Scientist: The target is the flagellar protein FliT from Dechloromonas agitata: MTPLALAREAACLSEEMVKLAHAQAWETLAETERRRAAVLARLSLDGLSDSATPEFVDLLKQIQRCDSDVRSHVEPWMASVKTLLAGLQSSTKPK

The starting binder is a nanobody, numbered sequentially rather than by an antibody scheme: QVQLQESGGGLVQAGGSLRLSCAASGSILLLHDMGWYRQAPGKEREFVAAIRSDGSTKYADSVKGRFTISRDNAKNTVYLQMNSLKPEDTAVYYCAVAGFLGLEPRYWGQGTQVTVSS

Here is the predicted structure of the unmutated complex.
């Protein structure tokens, strides 16, 4: 797959993650994030043409905006859960 | 596929400093949350530091104020500056692609040995 094709797929999954975070569909969000992680791990600059570069850069910016949006919905919830779990744990540090 | 290569480990006296590097290839580092983990002999692997794609950082309590994680996106590299080293910092240090939002890391480097002598 080309870098542009991988970036388009990652951006599509990122937009889906935003919708899932807004809907508080946490399990499906985690599943979708795993799929995106596999795509991102393959996303490099190798084989990116000059003509594809403007769209590629825009797709990366879109992914970053989606990440910020998802974090804003998820992190307050995760912080609350982490605080609760820390209150239940002994003094042993987590793995 | 993303590959991670650590460097910069070695033997250092207590109170000394080391800078670890993690060069990524096969993927664009700026899209990933990255972390450093360590494992001392006979112990479980533990979290040390993370830097997110947005640049925010987190540290384990045991290293806070002594260690600094940073990123150079142009070089596709993450760094761990380790100051005021203690013998208990002795471990194999691993770079990892951290899971988004704190999920378990999936992509690990080979590790670099740090030994702090007293």
């Amino acid at each position: 797959m080309t870098p542009l094709a991988l970036a388009r797929e990652a951006a599509c999954l990122s937009e889906e993650m935003v919708k899932l975070a807004h809907a508080q569909a946490w399990e499906t969000l985690a599943e979708t994030e795993r799929r995106r992680a596999a795509v991102l791990a393959r996303l490099s600059l190798d084989g990116l043409s000059d003509s594809a570069t403007p769209e590629f850069v825009d797709l990366l910016k879109q992914i970053q905006r989606c990440d910020s949006d998802v974090r804003s919905h998820v992190e307050p919830w995760m912080a609350s859960v982490k605080t609760l779990l820390a209150g239940l744990q002994s003094s042993t540090k987590p793995k | 596929q993303v590959q991670l290569q650590e460097s910069g480990g070695g033997l250092v006296q207590a109170g000394g400093s080391l800078r670890l590097s993690c060069a990524a290839s096969g993927s664009i580092l700026l899209l990933h949350d990255m972390g450093w983990y360590r494992q001392a002999p006979g112990k479980e692997r533990e979290f040390v530091a993370a830097i997110r794609s947005d640049g925010s950082t987190k540290y384990a309590d045991s290293v806070k104020g002594r260690f600094t994680i940073s990123r150079d996106n142009a070089k596709n590299t993450v760094y761990l500056q380790m100051n005021s080293l203690k013998p208990e910092d002795t471990a194999v240090y691993y770079c990892a692609v951290a899971g988004f939002l704190g999920l378990e890391p999936r992509y690990w480097g080979q590790g670099t040995q740090v030994t702090v002598s007293s």

Where does it sit?

Colleague: Against a mostly helical surface. Its CDR1 loop lies along the target's L40 to L45 stretch, where a helix runs into a loop. CDR2 faces the target's R71, and CDR3 reaches the helices carrying E33 and V74. Every structure and effect on binding here is a model's prediction, not a measurement.

Scientist: Take that nanobody as the baseline. What does S53W in CDR2 do?

Colleague: The mutant is much less likely to bind, by the model. The serine hydrogen-bonds to the target's R71, whereas tryptophan gives up that bond and lies against Q64, D67 and S68. The pose shifts, and the binder's V2 stops packing on the target's A41. A large ring on this polar patch seems a poor trade for a small hydroxyl.

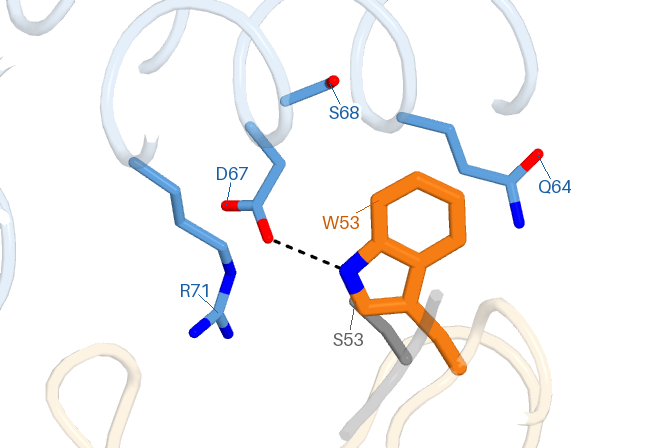
S53W near the target's Q64, D67, S68 and R71, with the old side chain gray, the new one orange and target residues blue. Each close-up shows one of several predicted models, with close polar atoms joined by dashes; the text goes by what most predictions agree on, which may be fewer bonds.

Scientist: And D33W, in CDR1?

Colleague: That swap is predicted to be severely damaging. The aspartate forms a salt bridge with the target's R71. Tryptophan has no charge to offer the arginine, and the model cannot place the mutant with confidence.

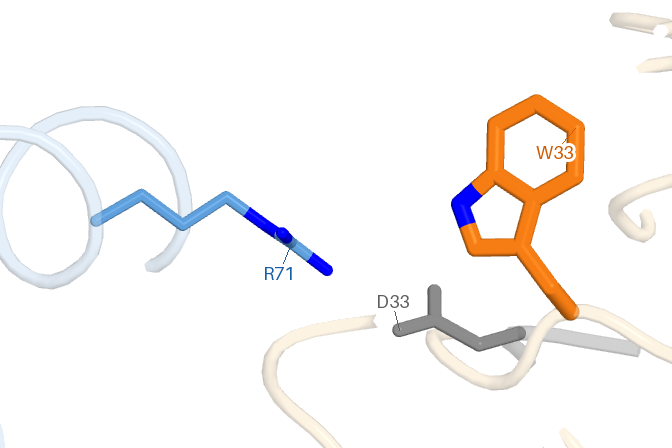
D33W with the target's R71.

Scientist: What about tyrosine there, D33Y?

Colleague: It is also far less likely to bind, by the model, with no reliable pose. Tyrosine's hydroxyl can hydrogen-bond, but it is neutral and sits at the end of a bulky ring, so it probably cannot stand in for the carboxylate at R71.

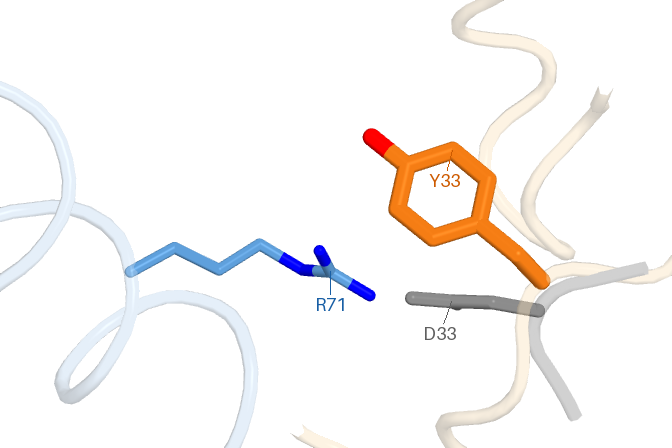
D33Y laid onto the earlier design's pose, with the target's R71.

Scientist: How does G26T fare, at the start of CDR1?

Colleague: The prediction is heavy damage. The glycine only brushes the target's A41, R42, L43 and S44, yet with threonine no dependable pose emerges. A branched side chain may crowd that stretch, or restrict a backbone shape that glycine allows.

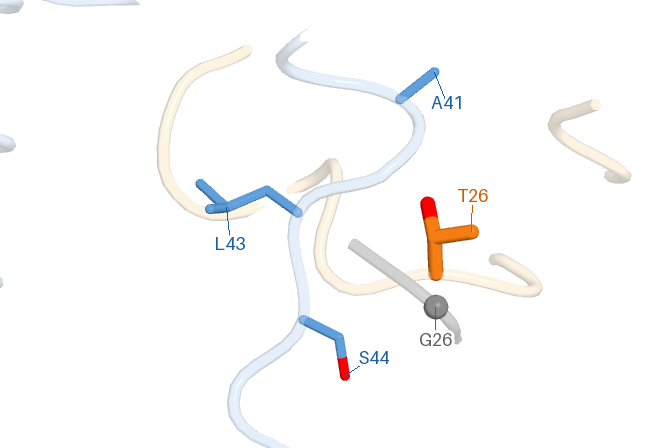
G26T with the target's A41, L43 and S44.

Scientist: Over in CDR3, what does L101F do?

Colleague: By the model, it makes binding less likely. The leucine packs against the target's R71 and V74, while phenylalanine settles on L29, A30 and E33 instead. The binder's R106 also picks up the target's A37. The ring finds contacts, but they apparently suit this site less well than the leucine's.

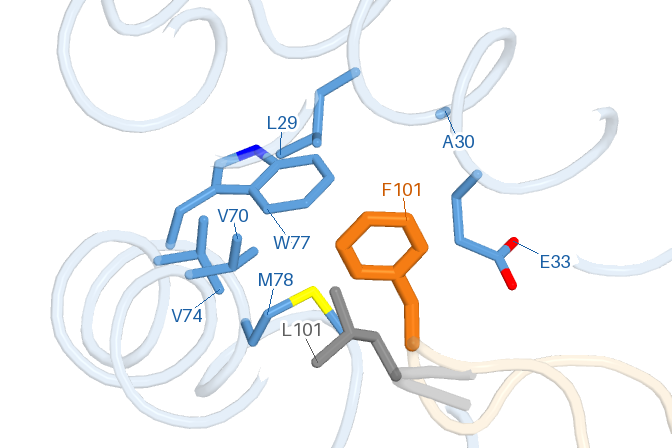
L101F with the target's L29, A30, E33, V70, V74, W77 and M78.

Scientist: Back in CDR1, how about D33T?

Colleague: It is predicted to be very damaging. Threonine is close to aspartate in size but cannot form the salt bridge with the target's R71, and the pose is again uncertain. Bulk alone therefore seems not to explain the results at this position.

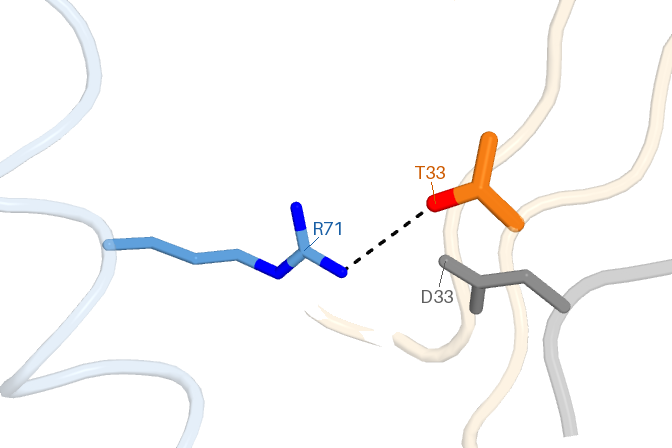
D33T with the target's R71.

Scientist: What happens with R106L in CDR3?

Colleague: This mutant is more likely to bind, by the model, and becomes the baseline. The arginine sits near the target's R34, positive against positive. Leucine packs on E33 and R34, whose side chains have hydrocarbon stems, so the gain plausibly comes from replacing repulsion with packing.

The pose shifts too. The binder's V2 moves from the target's A41 to A37 and A38, and the binder's G26 takes over the backbone hydrogen bond to A41. The binder's S27 loses its bond to the target's L40 backbone.

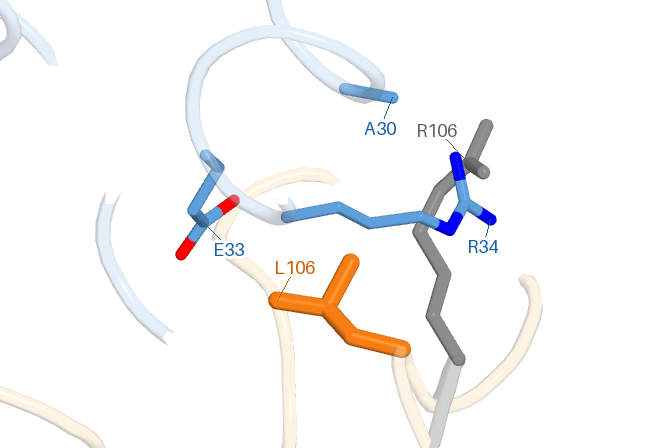
R106L with the target's A30, E33 and R34, the old binder laid onto the new pose.

Scientist: With L106 in place, what does H32Q in CDR1 do?

Colleague: Here it is predicted to be strongly damaging. In this pose the histidine hydrogen-bonds to the target's R36 and packs on A37, whereas glutamine only grazes A37 and L40. The binder shifts, with its V2 returning to the target's A41 and its G26 losing the backbone bond there. The histidine may be helping to hold this arrangement together.

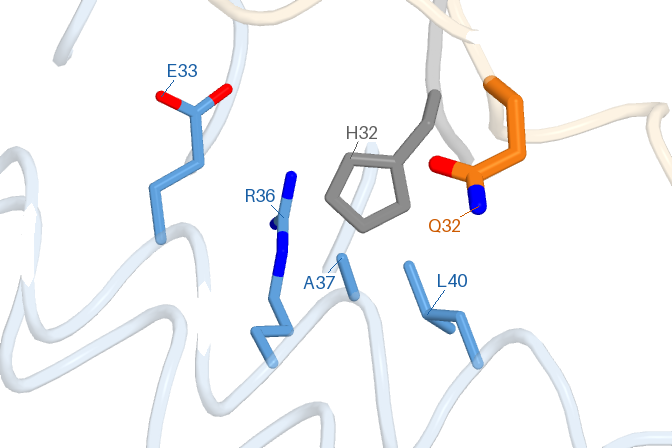
H32Q with the target's E33, R36, A37 and L40.

Scientist: And G102T, in CDR3?

Colleague: The model finds it advantageous, so T102 joins L106 in the baseline. Neither glycine nor threonine makes a lasting contact with the target, so local contacts don't explain the gain. The pose does move: the binder's V2 regains its packing and backbone bond with the target's A41, displacing the G26 bond, and S27 bonds to the target's L40 backbone again. Threonine may act indirectly, by limiting the shapes CDR3 can take.

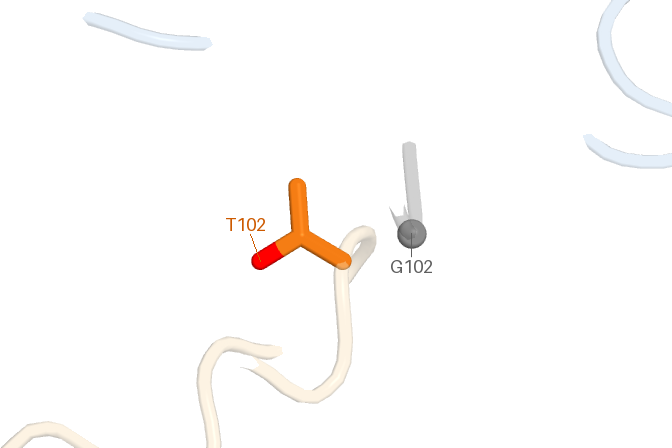
G102T, with no target residue close enough to be drawn.

Scientist: How does L101F do on this baseline?

Colleague: It is far less likely to bind, by the model. The leucine now rests on the target's L29 and V74. Phenylalanine keeps those and adds W26, A30 and W77, but the pose shifts. The binder's V2 loses its backbone bond to the target's A41, and S27 stops packing there, while G26 and S27 form different backbone bonds. Taking both backgrounds together, leucine seems the better fit, even when the ring reaches more of the surface.

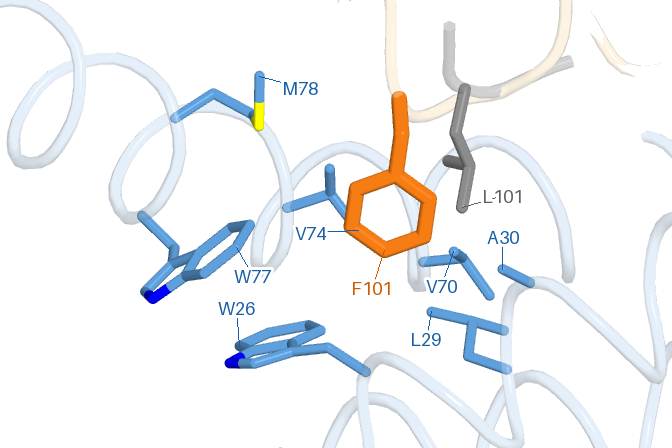
L101F with the target's W26, L29, A30, V70, V74, W77 and M78.

Scientist: And H32Q, now that T102 is present?

Colleague: This time the swap is predicted to be advantageous, and Q32 is carried into the baseline. The histidine here packs on the target's L40 and hydrogen-bonds to its backbone, while glutamine only lightly touches L40 and A41. Those contacts don't account for the gain. The two backgrounds differ only by G102T, though, so that swap changes what position 32 prefers, perhaps because the histidine no longer engages the target's R36.

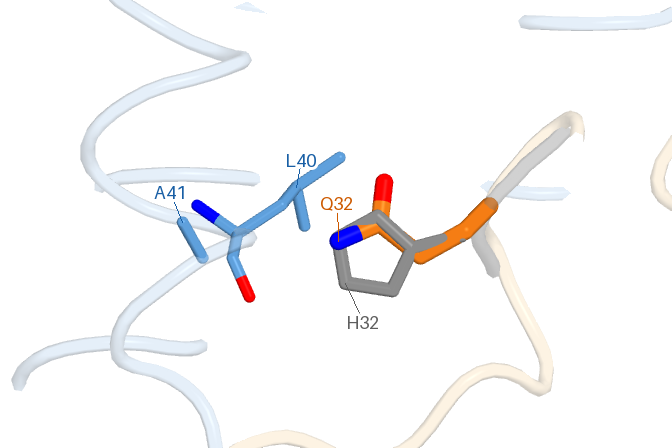
H32Q with the target's L40 and A41.

Scientist: What about S27P in CDR1?

Colleague: Binding becomes much less likely, by the model. The serine hydrogen-bonds to the backbone of the target's L40 and L43 and packs on A41. Proline, with neither a hydroxyl nor a backbone NH, only packs on L43. The binder's neighbouring I28 also loses its backbone bond to L43 and its packing on L45. Contacts appear elsewhere, including a salt bridge from the binder's R52 to the target's E75, but they seem not to make up for the disruption.

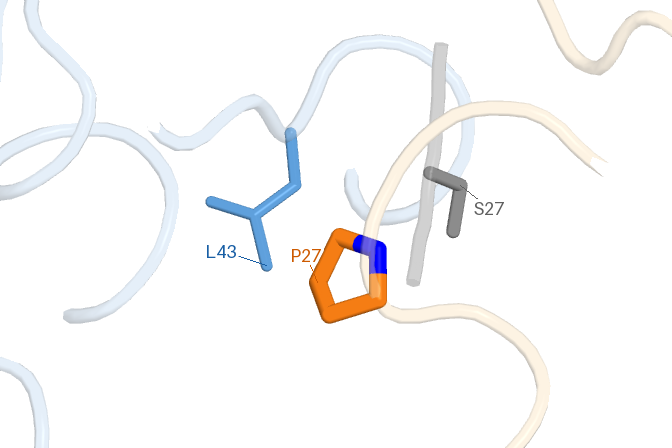
S27P with the target's L43, the old binder laid onto the new pose.

Scientist: Further along that loop, what does L30S do?

Colleague: It is predicted to be damaging. The leucine only skims the target's L60 and Q64, and serine has no consistent contact. The binder's I28 gains the target's S44 and F56, but S27 loses its contacts with A41 and L43, and L31 comes off I63. The leucine may matter mostly by keeping its neighbours in position.

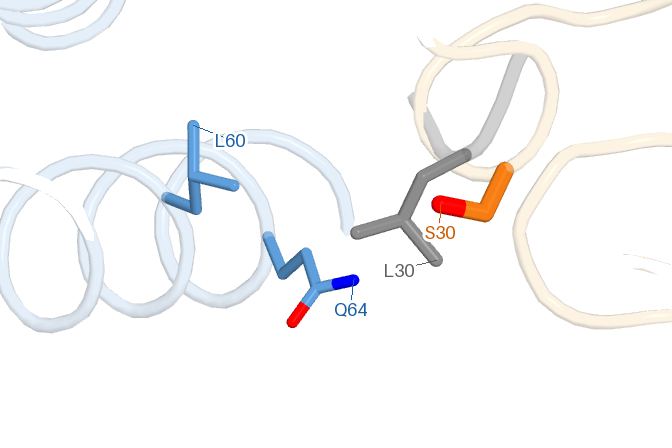
L30S with the target's L60 and Q64.

Scientist: How does G99S in CDR3 turn out?

Colleague: The model predicts it is tolerated, with about the same chance of binding, so the baseline keeps glycine. That glycine just grazes the target's E33, and serine hydrogen-bonds to it. The bond may earn little because both groups could otherwise bond to water.

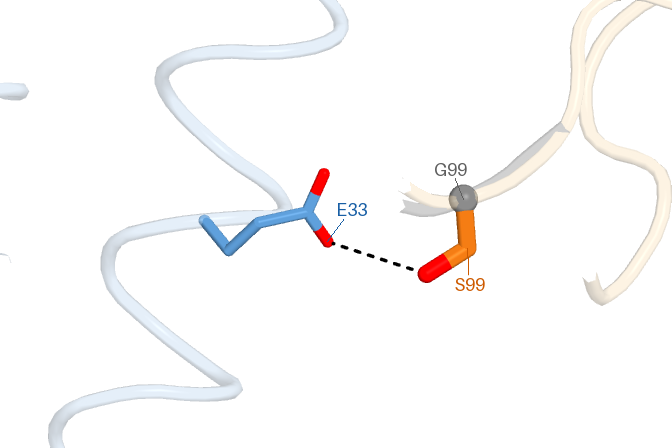
G99S with the target's E33.

Scientist: What about I28V in CDR1?

Colleague: That mutant is far less likely to bind, by the model. Both isoleucine and valine make a backbone hydrogen bond with the target's L43 and pack on L45, so the contacts leave the drop unexplained. Valine is one carbon smaller and might fill this hydrophobic spot less snugly.

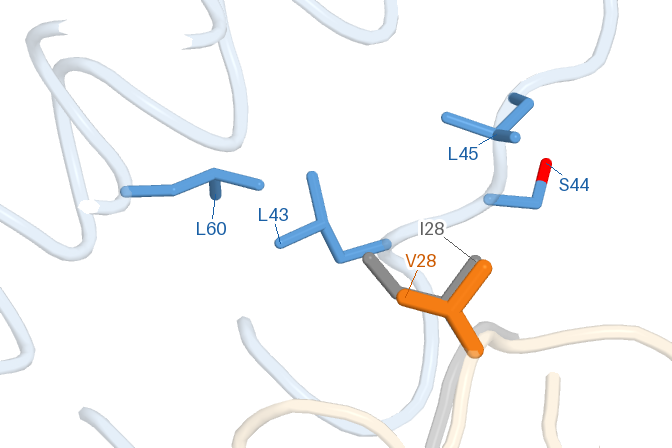
I28V with the target's L43, S44, L45 and L60.

Scientist: And G99A, back in CDR3?

Colleague: It is predicted to be tolerated, with no real change, and the baseline stands. Alanine, like glycine, makes only glancing contact with the target's E33. A salt bridge appears between the binder's R52 and the target's E75, without evident benefit. Position 99 seems to have room for a small side chain.

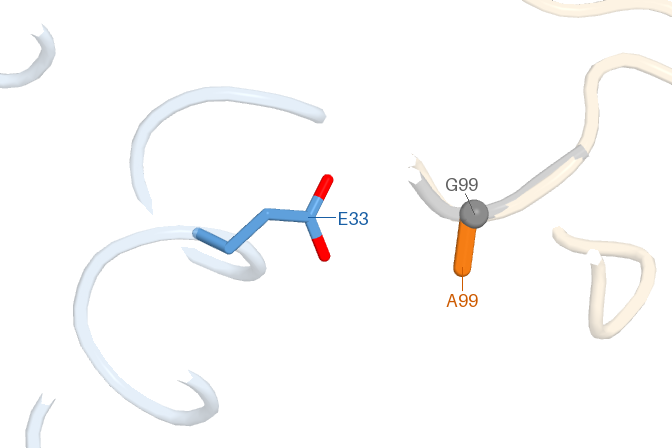
G99A with the target's E33.

Scientist: What does D33E do in CDR1?

Colleague: The swap is predicted to be highly damaging. Glutamate keeps the negative charge that pairs with the target's R71, but it is one carbon longer, and the model finds no pose it trusts. Together with tryptophan, tyrosine and threonine, this suggests the position needs both aspartate's charge and its reach.

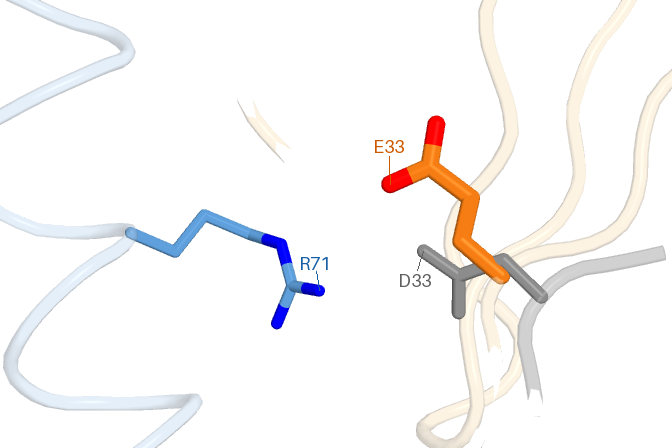
D33E with the target's R71.

Scientist: Which design comes out best overall?

Colleague: The one carrying H32Q, G102T and R106L. By the model, it is much more likely to bind than the starting nanobody, and its predicted interface is confident. Its sequence is: QVQLQESGGGLVQAGGSLRLSCAASGSILLLQDMGWYRQAPGKEREFVAAIRSDGSTKYADSVKGRFTISRDNAKNTVYLQMNSLKPEDTAVYYCAVAGFLTLEPLYWGQGTQVTVSS

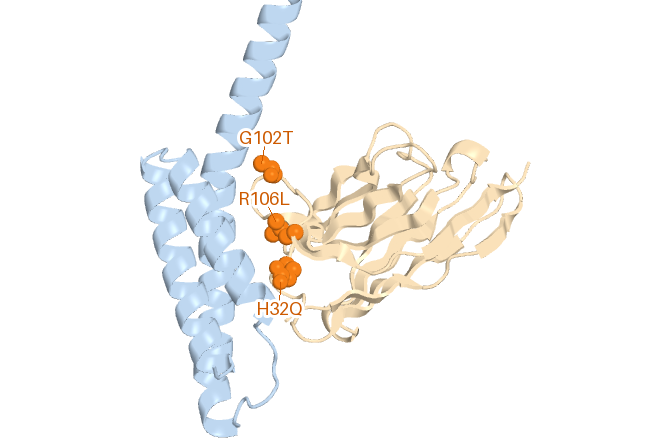
The whole final complex, with the target pale blue, the binder pale orange and the side chains that differ from the start as orange spheres.

Scientist: So what does this target want from a binder?

Colleague: The predictions favor small polar and acidic groups around the target's R71: a short carboxylate at the binder's D33 and a hydroxyl at S53. The binder's D54 also forms a salt bridge there, though no swap tests it.

Along the target's L40 to L45 stretch, they favor a close backbone fit, with glycine at binder position 26, serine's hydrogen bonds at 27, isoleucine at 28 and leucine at 30. The binder's V2 and Y107 rest on the target's A41, and L31 on I63 and Q64, all three untested.

In CDR3, F100, also untested, spans the target's M17, E33, D67, V70 and R71, and position 101 prefers leucine against L29 and V74. Leucine is favored over arginine at 106, and threonine over glycine at 102. Glutamine at 32 helps only once T102 is present, while 99 accepts glycine, alanine or serine.

The predictions argue against replacing the binder's D33, even with glutamate, and against the aromatic rings tried at 53 and 101. They also disfavor threonine at 26, proline at 27, smaller side chains at 28 and 30, and a positive charge facing the target's R34.